Side-chain changes in a minibinder against sulfopyruvate decarboxylase

The target was the alpha subunit of a bacterial sulfopyruvate decarboxylase.

Target sequence: MIDGDEFVQSLQAMGVNFFTGVPDSILGGIIAELMNRGLYIPAVREDEAVGMAAGAYMAGKMPAVLMQNSGLGTSLNTLISLNMIYRQPCILIVSWRGYGGKDAPEHLIMGQVLPQFLDTMTIPHRTLSEKTAKEDFAWVADVYHNRRIPVALLITKGVVKGLHP

Starting binder sequence: MSKVEKIIEEIKEILKEPNPKIKDKEGKKLVFYSVAKLINAFGLDPEELEELREEFRKLIKNQ

Predicted starting complex, target first:
């Protein structure tokens, strides 16, 4: 598993300097580390977070937004009508609830359709693998800088170390 | 006034006391979200968007 500290260091190494989002347990190790560093700016809703990311980009920041996959539904209008059309990129760190059909019932549908949902919005995405993590982060940075659209890094349970042993 | 000038004037008002300062988390939330909403409200072409980005960065650099 990748430690939350390692994950945050990887984001900072590529230039990410603005962190916002809505918590999820799969992202708990990342969020705890961001809070310990004084870097985490919480949002009330995921659409607020991606809106703040657009403004942060306009300010010259490199923004990351943390959310669970259901937050993409909350953010759909903002992502399409603001972030994508005006080329205001952000790195979406998205926990994949319902991956493999294994989660609480409310996550099963979104978990099954997450890649298709991102494809429909034309948001490039990659699932983080511990074995290829360096390449995965490099790919995210390349899309961010060269295509200037939102790009998603998908986090499945067990890839990033949580708050609990 | 151009769309960009109108947006910049609105941001200048948001930067005034007693609103939270952009160096603080609450000020960042207010200003960055407000810029995003103003872009949505006016609808900018690519040239206007680049002009806004330049003017906004100059404005906040002095904060």
């Amino acid at each position: 598993m990748i430690d939350g500290d390692e994950f945050v260091q990887s984001l900072q190494a590529m230039g990410v300097n603005f962190f916002t989002g809505v918590p999820d347990s799969i992202l708990g190790g990342i969020i705890a580390e961001l809070m310990n560093r004084g870097l985490y700016i919480p949002a009330v809703r995921e659409d607020e977070a991606v809106g703040m990311a657009a403004g942060a980009y306009m300010a010259g920041k490199m923004p990351a937004v943390l959310m669970q996959n259901s937050g993409l539904g909350t953010s759909l209008n903002t992502l399409i009508s603001l972030n994508m059309i005006y080329r205001q990129p952000c790195i979406l760190i998205v926990s994949w609830r319902g991956y493999g059909g294994k989660d609480a019932p409310e996550h099963l549908i979104m978990g099954q359709v997450l890649p298709q949902f991102l494809d429909t919005m034309t948001i490039p995405h990659r699932t983080l693998s511990e074995k290829t993590a360096k390449e995965d982060f490099a790919w995210v940075a390349d899309v961010y800088h060269n295509r200037r659209i939102p790009v998603a890094l998908l986090i499945t349970k067990g890839v990033v170390k949580g708050l609990h042993p | 006034m151009s769309k960009v000038e109108k947006i910049i004037e609105e941001i200048k008002e948001i930067l005034k006391e007693p609103n939270p300062k952009i160096k603080d988390k609450e000020g960042k939330k207010l200003v960055f979200y407000s810029v995003a909403k103003l872009i949505n409200a006016f609808g900018l072409d690519p040239e206007e968007l680049e002009e806004l980005r330049e003017e906004f960065r100059k404005l906040i650099k002095n904060q």

All structures and outcomes here were computed, and none was confirmed by experiment.

The first design changed the starting binder's lysine 29 to leucine and leucine 49 to methionine, and it came out far behind in the prediction. In the second helix, Lys29 had rested against target Ile41 and Met52 and hydrogen-bonded to the backbone of target Pro42. Leucine kept the nonpolar contacts but could not make that bond, and binder Lys25 also lost its bond to target Tyr40. These losses may have outweighed gains elsewhere, including contact between Met49, in the third helix, and target Met58. The starting binder remained the current lead.

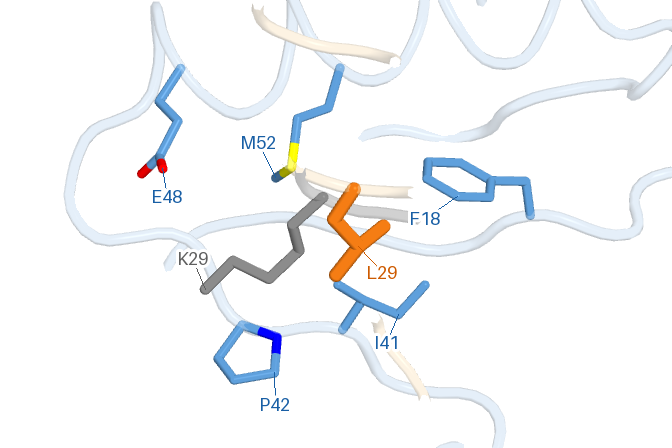
Lysine 29 to leucine, with the old side chain gray, the new one orange, and target residues including Ile41, Pro42 and Met52 blue. In every panel, a dashed line is a polar contact in that particular model; only those that persist from model to model count as bonds in the text.

With phenylalanine 32 to glutamine and arginine 53 to methionine, predicted affinity was much lower. The binder could not be placed reliably on the target. Its Phe32 had covered a nonpolar patch of target Phe18, Met52, Gly55, Ala56 and Ala59, probably a poor setting for a polar amide, though replacing Arg53 beside target Tyr57 and Met58 may also have mattered.

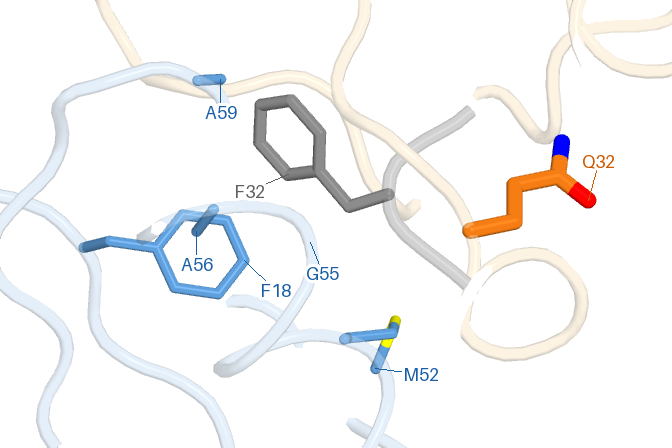
Phenylalanine 32 to glutamine, near target Phe18, Met52 and Ala56.

Changing lysine 25 to histidine, lysine 28 to methionine, phenylalanine 32 to valine and leucine 52 to asparagine was predicted to be strongly deleterious. No dependable complex emerged. Valine was plausibly too small to replace the ring, and asparagine too polar for the contact binder Leu52 had made with target Met58.

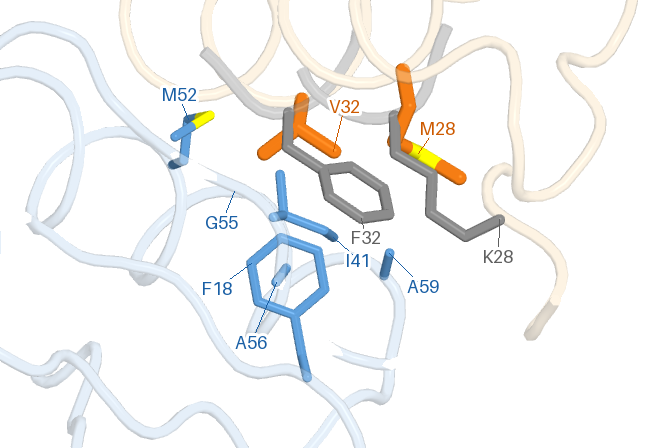
Phenylalanine 32 to valine and lysine 28 to methionine, near target Phe18, Ile41 and Met52.

A design with lysine 25 to arginine, lysine 28 to histidine, valine 35 to methionine and leucine 52 to isoleucine came out far behind the current lead in the prediction. Both lysines had lain against target Ile41, while binder Val35 had no consistent partner. The new arrangement was too uncertain to explain the loss.

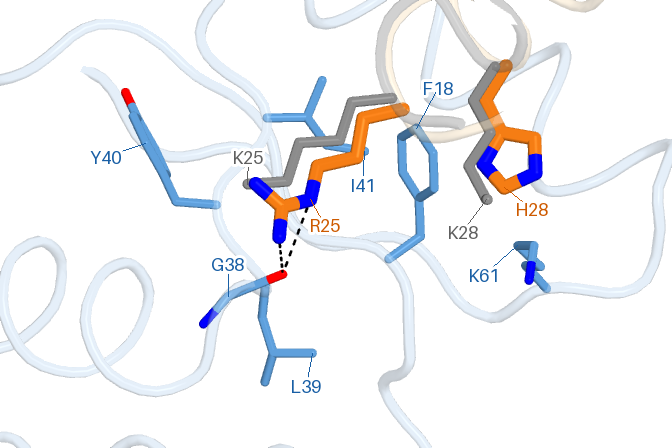
Lysine 25 to arginine and lysine 28 to histidine, near target Tyr40 and Ile41.

Together, phenylalanine 32 to tryptophan, glycine 43 to alanine, leucine 44 to proline and phenylalanine 56 to leucine were expected to reduce affinity sharply. The binding geometry was unresolved. Tryptophan may have crowded the nonpolar patch, or alanine and proline may have strained the binder loop that grazed target Tyr86.

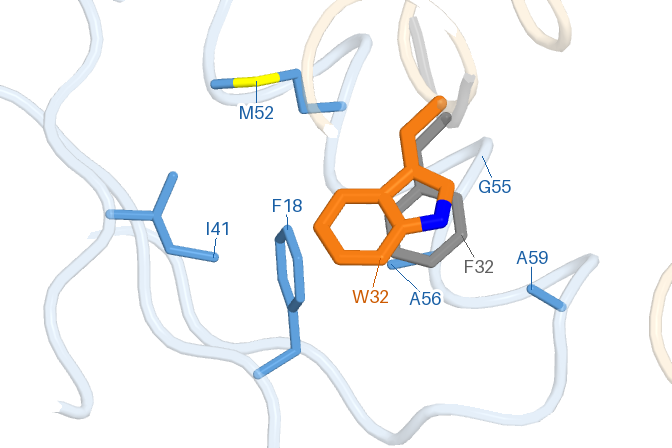
Phenylalanine 32 to tryptophan, near target Phe18, Met52 and Gly55.

Predicted affinity was much lower after phenylalanine 56 to serine and arginine 57 to leucine. The model gave no trustworthy placement. In the third helix, Phe56 had covered target Met58 and Ala59, a hydrophobic surface that a small polar serine would probably leave exposed.

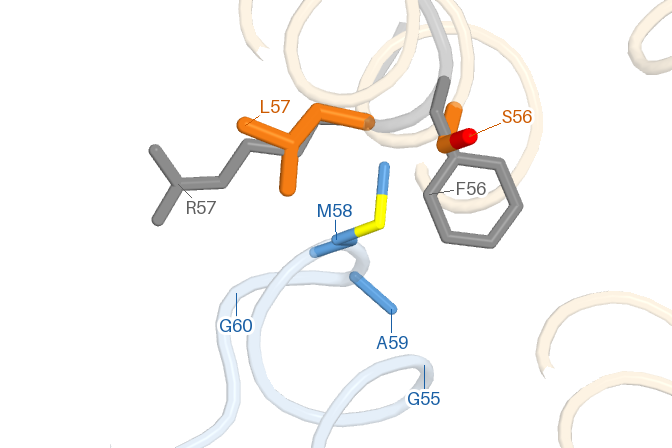
Arginine 57 to leucine and phenylalanine 56 to serine, near target Met58 and Ala59.

The pairing of lysine 28 to glutamine with phenylalanine 32 to tyrosine was predicted to be neutral. Tyrosine covered the same patch as phenylalanine, suggesting room for its hydroxyl. Gln28 only brushed target Phe18 and Ile41, while binder Lys25 gained a hydrogen bond to the backbone of target Gly38. This design was not carried forward.

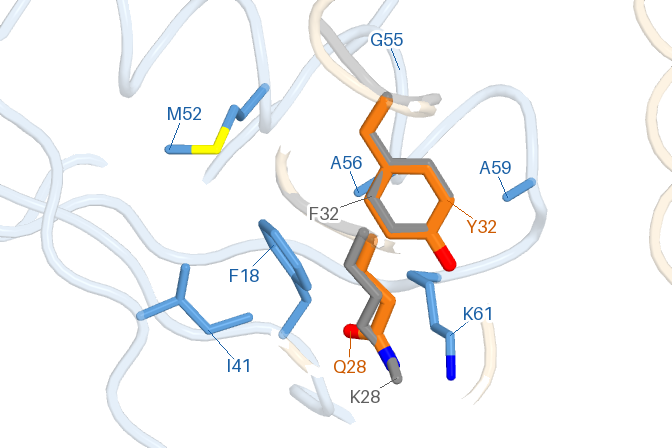
Phenylalanine 32 to tyrosine and lysine 28 to glutamine, near target Phe18, Ile41 and Met52.

Changing arginine 57 to phenylalanine and isoleucine 60 to tryptophan put the design far behind in the prediction. Both rings still met target Ala59, so the local contacts did not explain the drop. Farther away, binder Lys28 left target Ile41 and sat near target Lys61, where like charges may have repelled.

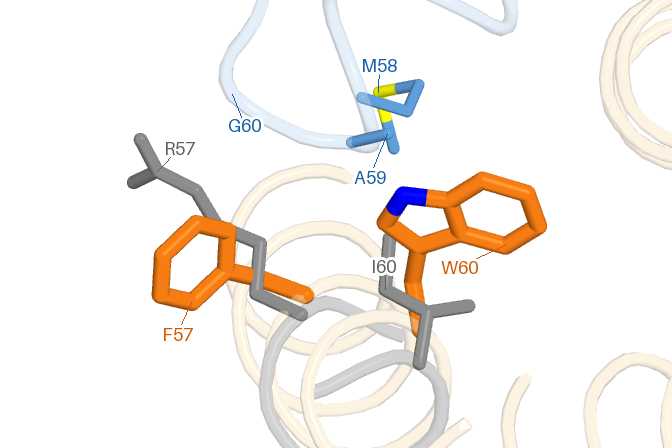
Arginine 57 to phenylalanine and isoleucine 60 to tryptophan, near target Ala59 and Gly60.

Alanine 36 to histidine, combined with arginine 57 to threonine, was expected to reduce affinity greatly. Binder Ala36 had sat against target Gly51, and histidine, which also reached target Leu82, may have been too bulky for so close an approach. Binder Thr57 and Arg53 gained hydrogen bonds to the backbones of target Met58 and Tyr57, respectively, but binder Ile60 lost contact with target Ala59.

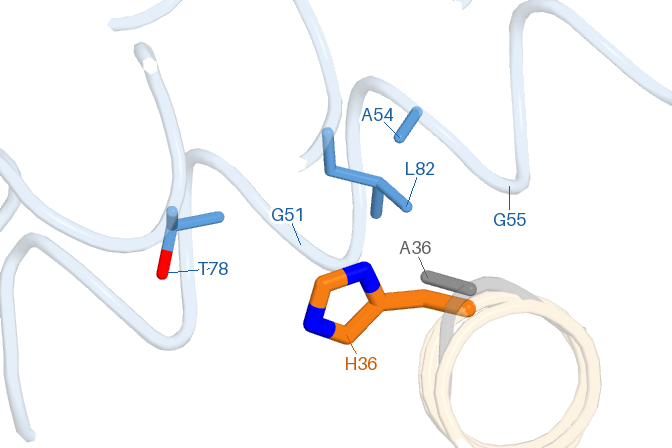
Alanine 36 to histidine, near target Gly51 and Leu82.

Next came lysine 29 to glutamine, phenylalanine 32 to alanine, leucine 49 to phenylalanine and arginine 57 to valine, for which predicted affinity was far lower. The complex could not be modelled with confidence. Trimming the ring at position 32 to a methyl group was a likely contributor, though it was not tested alone.

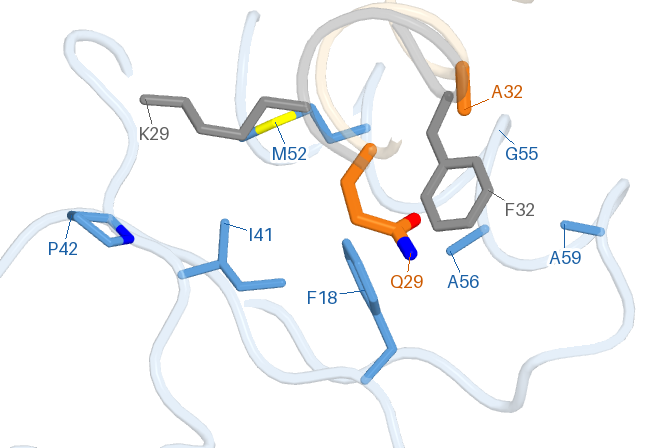
Phenylalanine 32 to alanine and lysine 29 to glutamine, near target Phe18, Pro42 and Met52.

The set of lysine 25 to tyrosine, lysine 28 to tyrosine, isoleucine 39 to methionine and phenylalanine 56 to methionine was predicted to be highly deleterious. Tyr25 hydrogen-bonded to target Glu48, but the bond to target Tyr40 was gone. Met39 lacked isoleucine's contacts with target Leu82 and Tyr86, and Met56 did not cover target Met58. The new contacts apparently could not make up for the old.

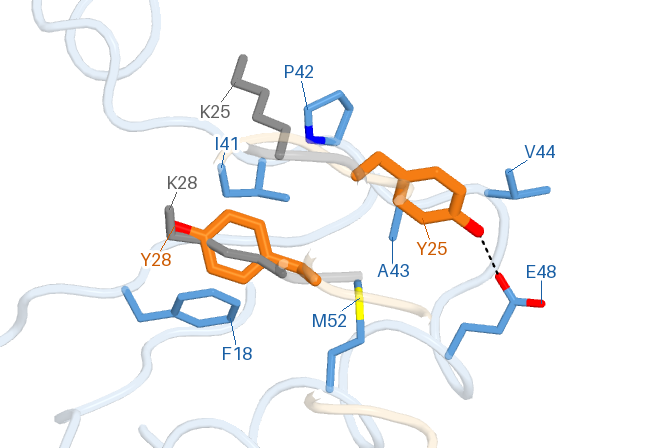
Lysine 25 to tyrosine and lysine 28 to tyrosine, near target Ile41 and Glu48, with the old binder overlaid on the new pose.

With lysine 28 to isoleucine, tyrosine 33 to glutamate, leucine 49 to alanine and phenylalanine 56 to leucine, the design fell far behind in the prediction. Its position on the target was uncertain. Binder Tyr33 had lain against target Glu48, Gly51 and Met52, so glutamate may have brought charge repulsion, while the smaller residues at 49 and 56 offered less nonpolar surface.

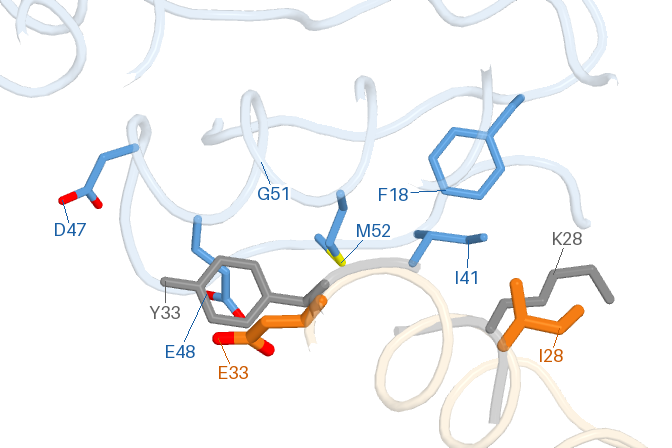
Tyrosine 33 to glutamate and lysine 28 to isoleucine, near target Ile41, Asp47 and Glu48.

Changing phenylalanine 32 to tyrosine and arginine 57 to glutamine was expected to enhance affinity. Tyr32 kept the ring's contacts. Gln57 stayed against target Ala59 and hydrogen-bonded to the backbone of target Met58, and binder Arg53 bonded to that of target Tyr57. Since Tyr32 had appeared in a neutral design, glutamine seemed the likelier source of the gain. The same bonds had formed in the design with His36 and Thr57, however, so they did not guarantee improvement. This design became the current lead.

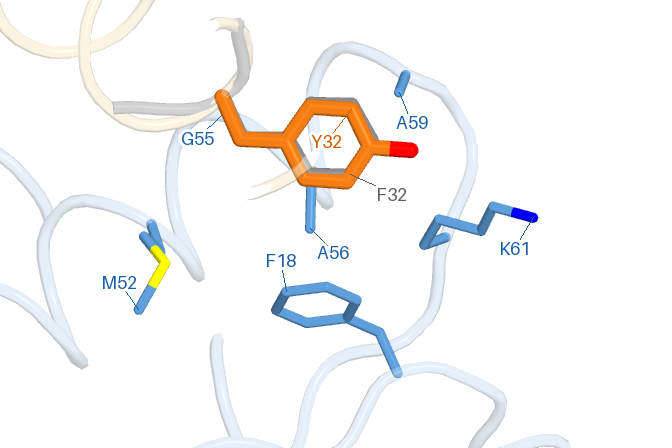
Phenylalanine 32 to tyrosine, near target Phe18, Met52 and Ala59.

On that lead, lysine 25 to glutamate, tyrosine 32 to phenylalanine, alanine 36 to leucine and leucine 44 to valine gave much lower predicted affinity. No reliable binding mode was found. Glutamate could not donate lysine's hydrogen bond to target Tyr40, and leucine, like histidine earlier, may have been too large opposite target Gly51.

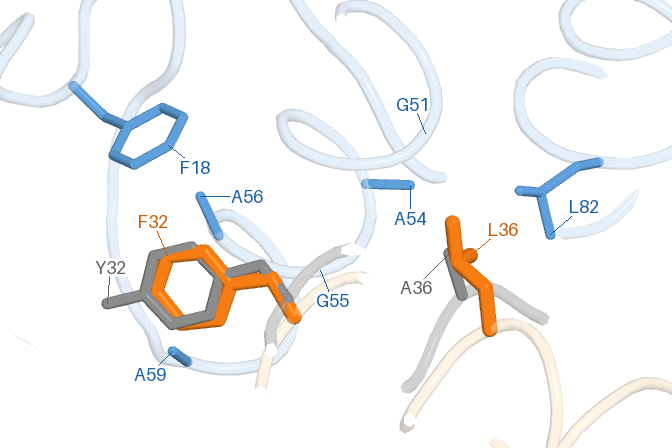
Tyrosine 32 to phenylalanine and alanine 36 to leucine, near target Phe18, Gly51 and Gly55.

A design with tyrosine 32 to phenylalanine, asparagine 40 to methionine, aspartate 45 to threonine and leucine 49 to histidine came out ahead in the prediction. Whereas Leu49 had met only target Tyr86, His49 also reached target Met58 and hydrogen-bonded to target Gln88, as a ring with polar nitrogens can. Nonpolar Met40 settled against target Leu82, which asparagine had only skimmed in the current lead. Thr45 grazed target Tyr86, binder Leu44 formed a backbone hydrogen bond to it, and Phe32 held the nonpolar patch. A closer fit around target Tyr86 probably helped, although no single change could be credited. This became the current lead, with Gln57 retained.

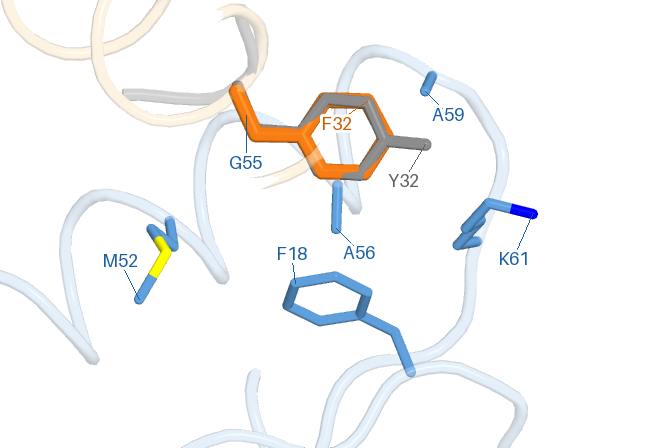
Tyrosine 32 to phenylalanine, near target Phe18, Met52 and Lys61.

Adding lysine 29 to histidine and proline 46 to methionine was predicted to be strongly deleterious. Met46 reached target Tyr86 and Arg87, but His29 lacked the bond to target Pro42, and binder Lys25 came away from target Tyr40 and Ile41. The lost bonds echoed the design with Leu29.

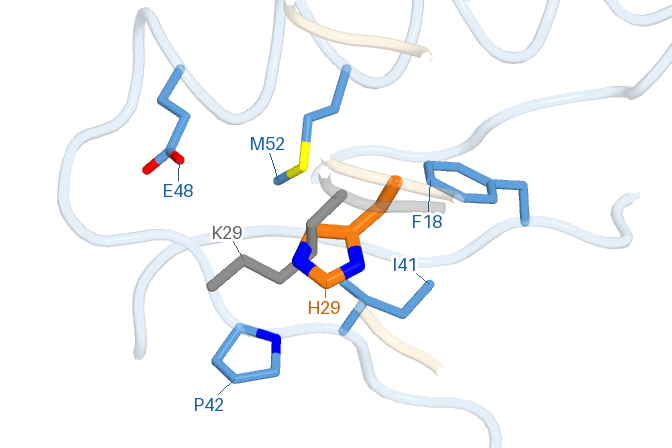
Lysine 29 to histidine, near target Ile41, Pro42 and Met52.

Glutamate 10 to lysine, together with lysine 29 to histidine, came out far behind the current lead in the prediction. Position 10, in the first helix, had no lasting target contact before or after. The bonds to target Pro42 and Tyr40 vanished again, pointing to the shared histidine as the probable cause.

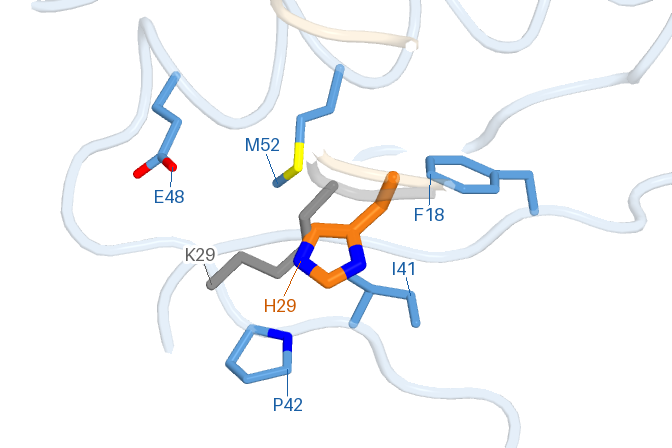
Lysine 29 to histidine, near target Phe18, Pro42 and Glu48.

The best design overall carried asparagine 40 to methionine, aspartate 45 to threonine, leucine 49 to histidine and arginine 57 to glutamine. Its predicted affinity was higher than the starting binder's, and its interface was modelled with confidence.

Final binder sequence: MSKVEKIIEEIKEILKEPNPKIKDKEGKKLVFYSVAKLIMAFGLTPEEHEELREEFQKLIKNQ

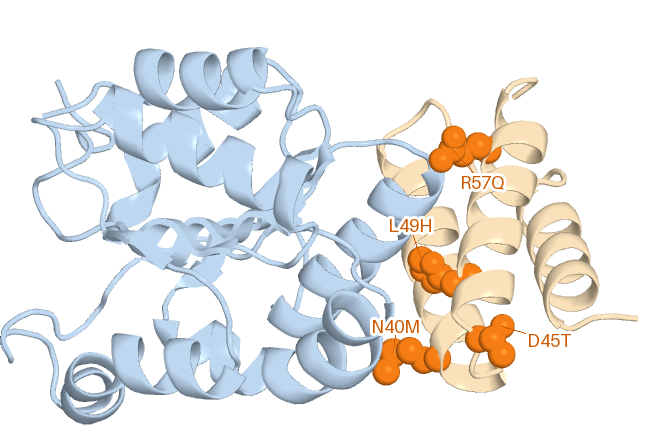
The final complex, with the target pale blue, the binder pale orange, and side chains that differ from the start as orange spheres.

The predictions favored a hydrophobic core on the binder's second and third helices: phenylalanine or tyrosine at 32 over the patch around target Met52 and Gly55, tyrosine at 33, a small alanine at 36, and Ile39, Leu52 and Phe56 around target Met58. At the edges they favored hydrogen-bond donors to the target backbone, namely lysines at 25 and 29, arginine at 53 and glutamine at 57. Methionine at 40 and histidine at 49 were favored together near target Leu82, Tyr86 and Gln88.

The predictions disfavored designs that replaced binder Lys25, Lys29 or Phe56, put a nonaromatic residue or tryptophan at 32, enlarged 36, placed an acid at 33 or set bulky rings at 57 and 60. Because every design combined changes, each of these preferences remained an inference.